Engineer: The target is ApaG, a Co2+/Mg2+ efflux protein from Flavobacteriia: MTRKTINNIKISVKTNFRDDVSDVNHGSYLYNYRIVIQNLGINEIQLLRRYWKIEHLNHGASIVSGEGVVGEQPILQQNEVFAYMSGCQMIAPIGRMSGYYTFKDLVTGEVFPVEIPAFQLVYPAIMN

The starting binder is this nanobody: EVQLVESGGGLVQAGGSLRLSCVASGITSRSRNMAWYRQPPGNERDWVATIQGGATYYADSVKGRFTVSRDNAKNTLYLQMNSLEPEDTATYYCWDFNRLIWGQGTLVTVSS

How does it sit?

Analyst: Against the target's strands and nearby loops. Numbering each chain sequentially, the binder's CDR3 pairs backbones with target Gly87, and its CDR2 hydrogen-bonds to target Gln89 and His56. Framework aromatics cover the target loop around Val21. All structures and binding changes here come from computer prediction, not measurement.

Engineer: Call the best design so far the reference. Does N33M+Y57M make this binder stickier?

Analyst: No, it is predicted to be far less sticky, with no reliable pose. In CDR1, Asn33 only grazes target Val64, while Tyr57 in CDR2 hydrogen-bonds to target His56 and rests on Ile91. Methionine lacks tyrosine's hydroxyl and ring, but either replacement could be responsible.

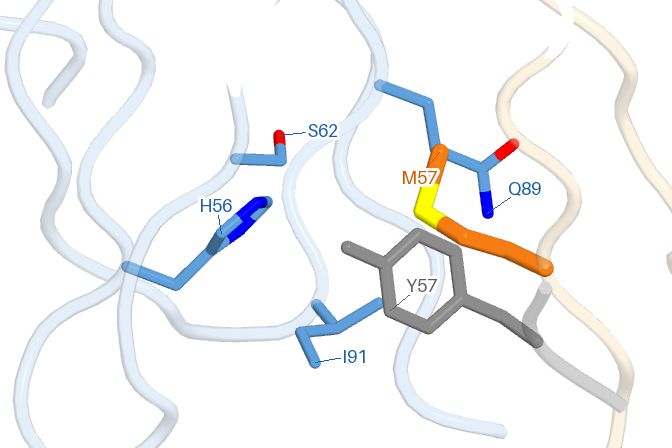
Y57M near target His56, Gln89 and Ile91, with the old side chain gray, the new one orange and target residues blue. Dashes in these pictures mark polar contacts in a single prediction; the text counts only contacts that most of the models share.

Engineer: How does Y57V+F97H look for binding?

Analyst: Poor; predicted binding deteriorates sharply and the pose becomes uncertain. Valine cannot make Tyr57's hydrogen bond, and histidine brings polarity where CDR3's Phe97 lies against target Leu30, Gly87 and Cys88. Both may contribute.

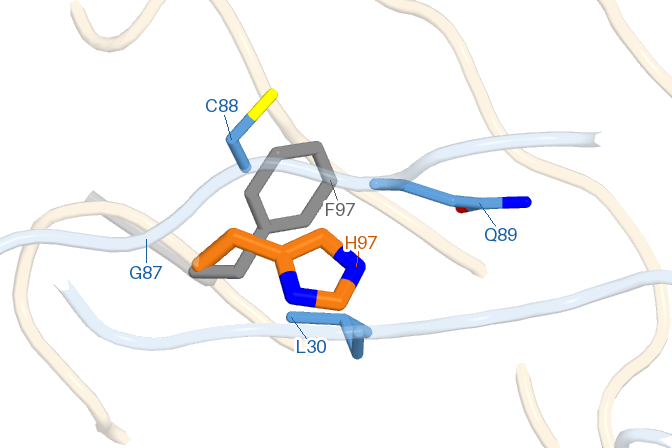
F97H overlaid on the earlier pose, near target Leu30, Gly87 and Cys88.

Engineer: Is R99I expected to enhance or reduce affinity?

Analyst: Expected to enhance it, so it becomes the reference. CDR3's Arg99 brushes target Val70 and Gly71, whereas isoleucine makes no lasting contact. Binder Phe97 gains packing on target Gln89, but other contacts are lost, leaving the improvement unexplained.

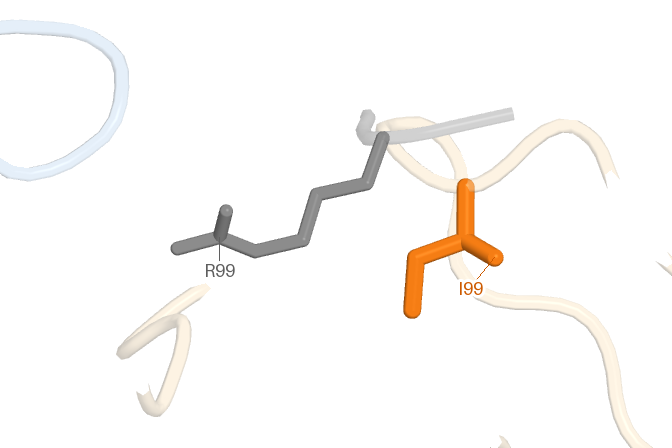
R99I with the old binder overlaid on the new pose and no target residue close enough to show.

Engineer: What happens to affinity with Q52L?

Analyst: Predicted affinity falls steeply, and no dependable pose emerges. Gln52 in CDR2 lies against target Ile54 and Cys88 and hydrogen-bonds to the Gln89 backbone. Leucine has no amide, so it probably leaves that backbone group without a partner.

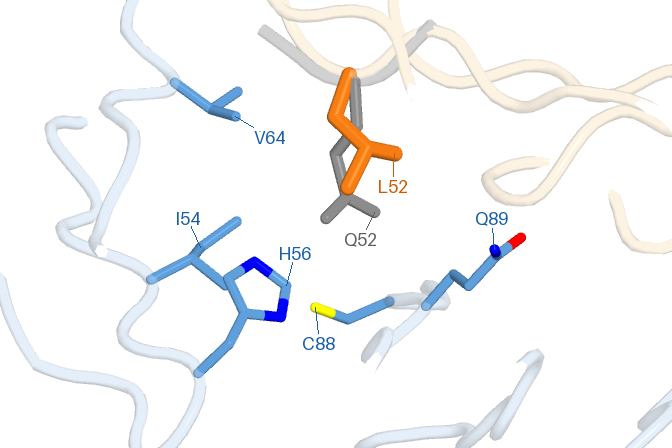
Q52L overlaid on the earlier pose, near target Ile54, Cys88 and Gln89.

Engineer: Will T50Y+W95V let the binder engage more strongly?

Analyst: No, much less strongly in the prediction, which cannot settle on a pose. CDR2's Thr50 hydrogen-bonds to target Gln89, and CDR3's Trp95 covers target Val21. Tyrosine may crowd the first site, or valine may leave a gap at the second.

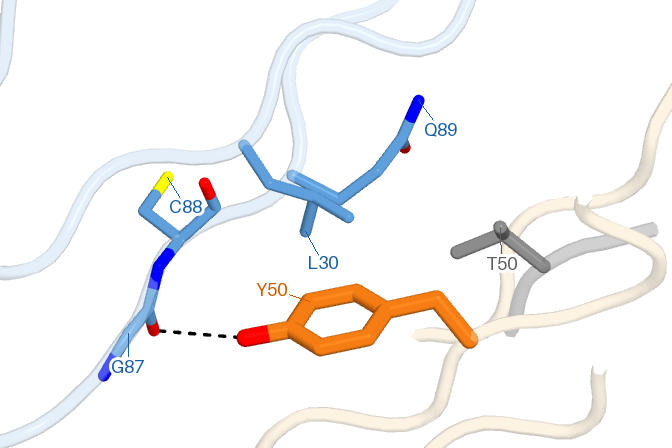
T50Y near target Leu30, Cys88 and Gln89.

Engineer: Thinking about R32A+Q52M. Worth it?

Analyst: Probably not; binding is predicted to drop heavily, with the placement unresolved. CDR1's Arg32 has no persistent target contact, so I suspect methionine, which cannot replace Gln52's bond to the target backbone. The pair doesn't prove that.

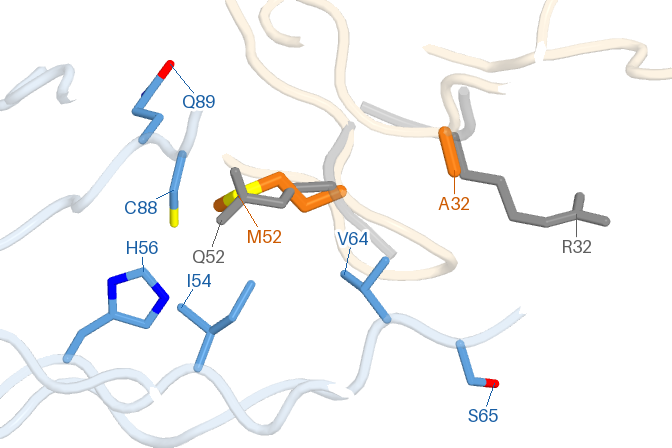
R32A+Q52M overlaid on the earlier pose, near target Ile54, Val64 and Gln89.

Engineer: Does R32Y+W95D make it stickier?

Analyst: No, far less sticky as modelled, without a credible pose. Aspartate puts a charge where Trp95 meets the target's nonpolar Val21. That seems the likelier problem, though the effect of replacing Arg32 cannot be separated out.

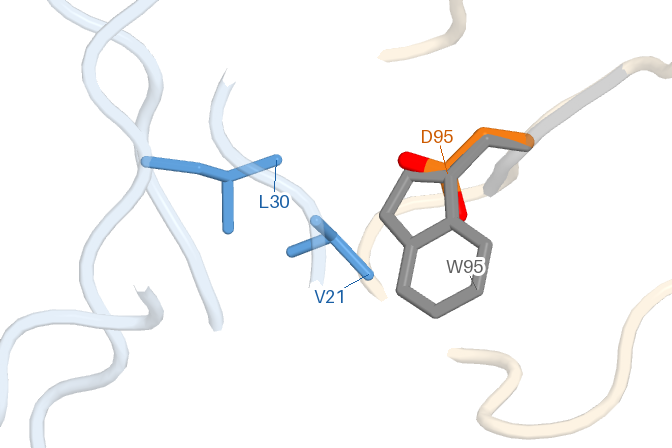
W95D overlaid on the earlier pose, near target Val21 and Leu30.

Engineer: How does R30S+F97L look?

Analyst: Promising: predicted binding improves, and both carry forward. Neither arginine nor serine at CDR1 position 30 holds a target contact here. Leu97 keeps phenylalanine's packing on target Leu30, Cys88 and Gln89, and pairs backbones with Gly87. Binder Leu100 gains packing on target Met85 and Ser86. A smaller hydrophobic residue may help CDR3 settle, but the credit is shared.

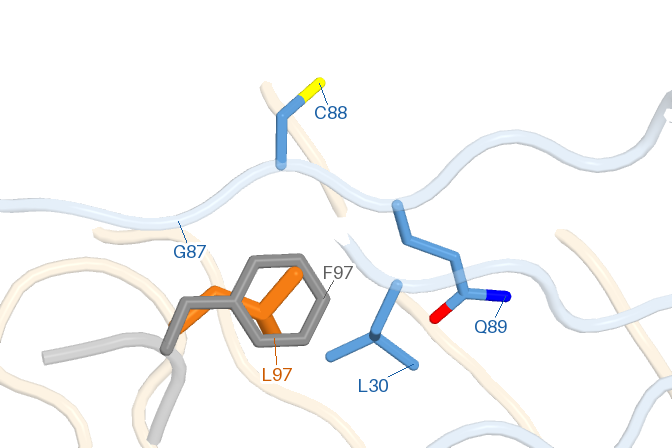
F97L near target Leu30, Gly87, Cys88 and Gln89.

Engineer: Should we expect S31T+I99R to enhance or reduce affinity?

Analyst: Enhance it, by prediction, making this the reference. CDR1's Ser31 bonds through its backbone to target Arg50, while Thr31 bonds to the target's Ser65 backbone. The restored Arg99 again just skims target Val70 and Gly71. Since isoleucine earlier beat arginine, threonine plausibly drives the gain, though it isn't tested alone.

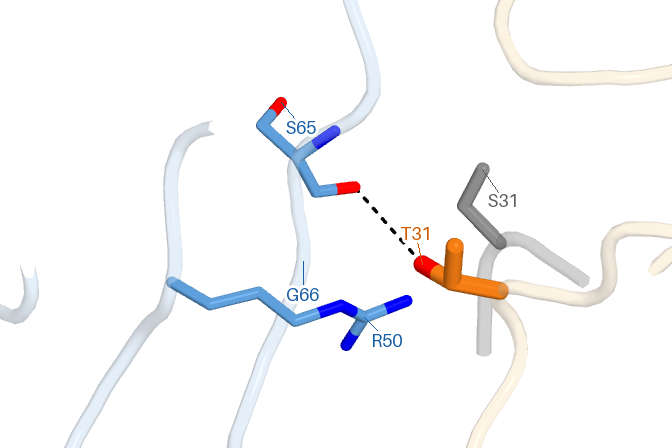
S31T near target Arg50, Ser65 and Gly66.

Engineer: What happens to affinity with L100F?

Analyst: Predicted affinity holds steady, so the reference keeps leucine. This CDR3 residue still meets target Asn32 and Ser86, but trades Met85 for Arg18 and Gly87. Binder Asn98 loses its backbone bond to target Ser86, and binder Asn33 its packing on target Val64. Gains and losses may cancel.

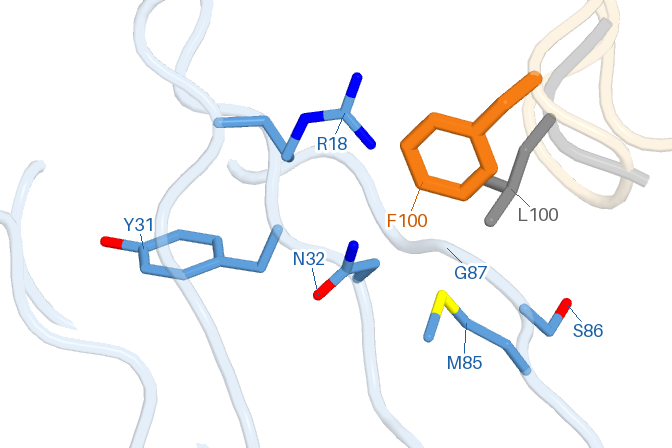
L100F near target Arg18, Asn32, Met85 and Ser86.

Engineer: Will R99H let it engage more strongly?

Analyst: Yes, more strongly in the prediction, and it joins the reference. Histidine rests against target Val70, which arginine hardly reaches. A compact, mostly uncharged ring probably suits that nonpolar surface better than a long, charged chain.

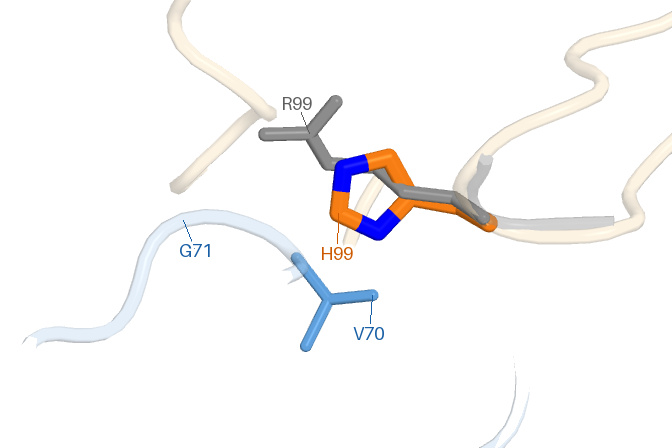
R99H near target Val70 and Gly71.

Engineer: Is T31K+L97Y worth it?

Analyst: Probably not; a large loss of binding is predicted, with no trustworthy pose. Lysine removes Thr31's hydroxyl and brings positive charge near target Arg50. Tyrosine adds bulk and a polar tip where Leu97 meets target Leu30 and Cys88. Either could hurt.

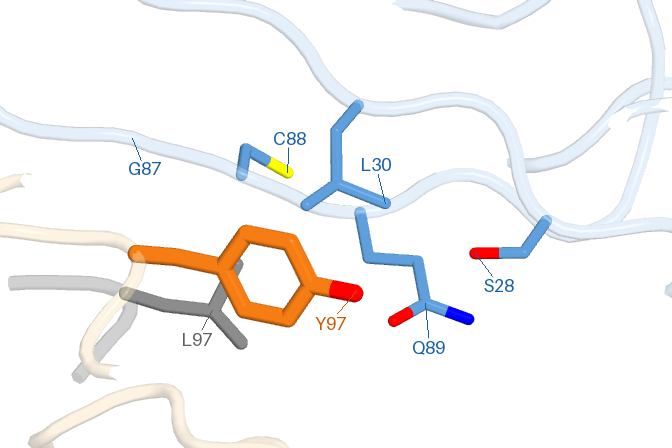
L97Y overlaid on the earlier pose, near target Leu30, Gly87 and Cys88.

Engineer: Does L97H alone make it stickier?

Analyst: No, it is predicted to be much less sticky, and its placement is uncertain. Phenylalanine and leucine both fit against target Leu30 and Cys88, so histidine's polarity is a likelier cause than its size.

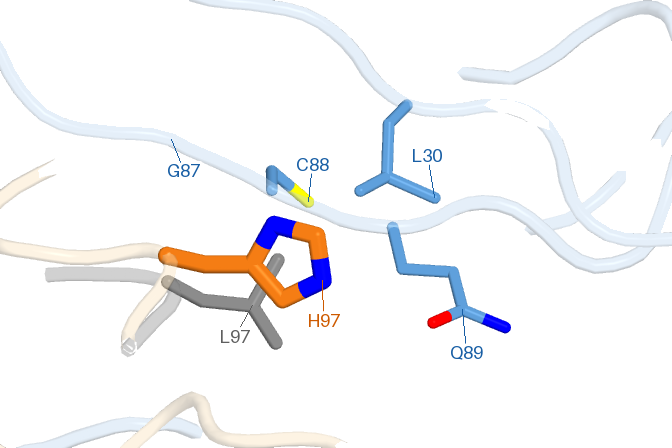
L97H overlaid on the earlier pose, near target Leu30, Gly87 and Cys88.

Engineer: How does G54P look?

Analyst: Poor; modelled binding deteriorates. Both residues at this CDR2 position only graze target Ile63. Binder Thr28 and Gln52 even gain contacts, so contacts don't explain the decline. Proline may restrict a turn that favors glycine.

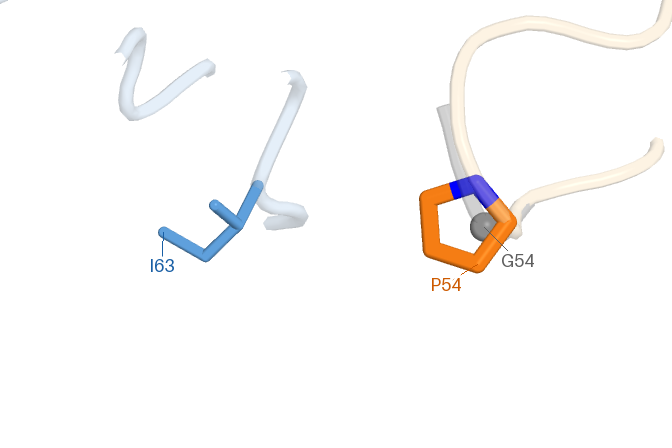
G54P near target Ile63.

Engineer: Is I27L expected to enhance or reduce affinity?

Analyst: Expected to do neither, so isoleucine stays. CDR1's Ile27 lies against target Gly71 and leucine loses that contact, suggesting it contributes little.

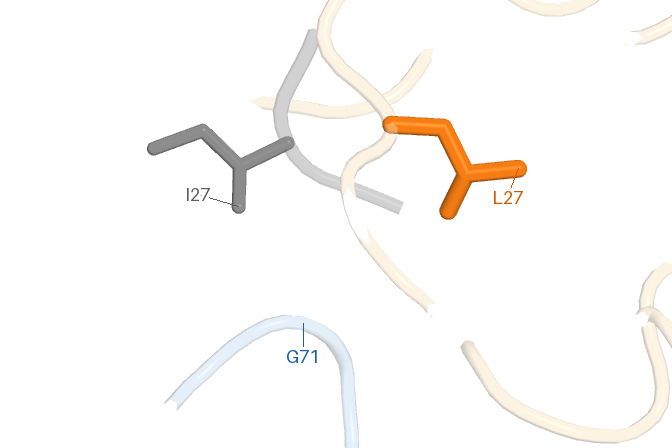
I27L near target Gly71.

Engineer: What happens to affinity with Q52L on the current reference?

Analyst: Predicted affinity again falls steeply, with no settled pose. Gln52 still touches target Ile54 and bonds to the Gln89 backbone, and the accumulated replacements apparently cannot make up for losing it.

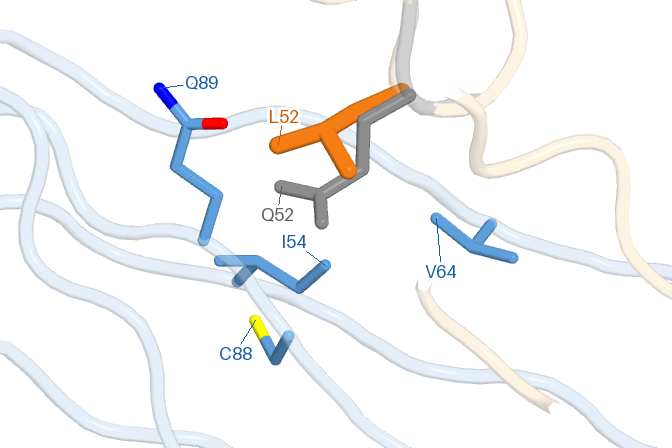
Q52L overlaid on the earlier pose, near target Ile54, Val64 and Gln89.

Engineer: Will Q52G let it engage more strongly?

Analyst: No, far less strongly as computed, and the pose is unreliable. Glycine gives up both the packing and the hydrogen bond. It cannot crowd the site, so the missing amide best explains what it shares with leucine and methionine.

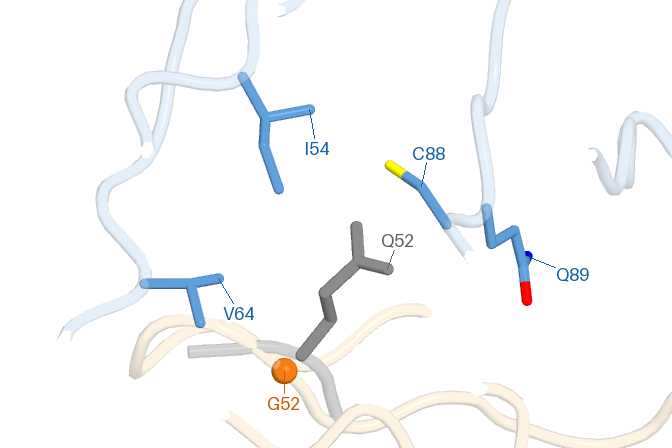
Q52G overlaid on the earlier pose, near target Ile54, Cys88 and Gln89.

Engineer: Which design comes out best?

Analyst: The one carrying R30S+S31T+F97L+R99H, with a confident modelled interface and far better predicted binding than the start: EVQLVESGGGLVQAGGSLRLSCVASGITSSTRNMAWYRQPPGNERDWVATIQGGATYYADSVKGRFTVSRDNAKNTLYLQMNSLEPEDTATYYCWDLNHLIWGQGTLVTVSS

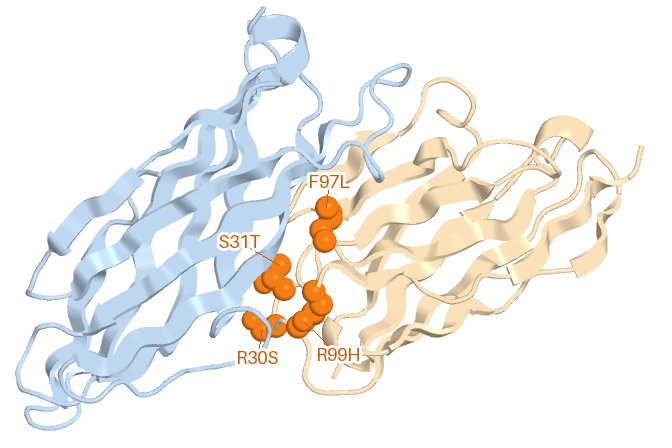
The final complex, with the target pale blue, the binder pale orange and changed side chains as orange spheres.

Engineer: What does this target want from a binder?

Analyst: The predictions most clearly favor glutamine at binder position 52, bonded to the target's Gln89 backbone, and a nonpolar residue at 97, against target Leu30 and Cys88. They favor histidine at 99, beside target Val70. Small hydroxyl residues at 30 and 31 suit the target strand from Ser65 to Glu67, though both arrive in paired replacements.

Paired variants also suggest keeping Thr50 for target Gln89, Tyr57 for target His56 and Ile91, and Trp95 for target Val21. Binder positions 27 and 100 tolerate the hydrophobic swaps tried. The predictions argue against removing the amide at 52, putting a polar ring at 97, or placing proline at 54.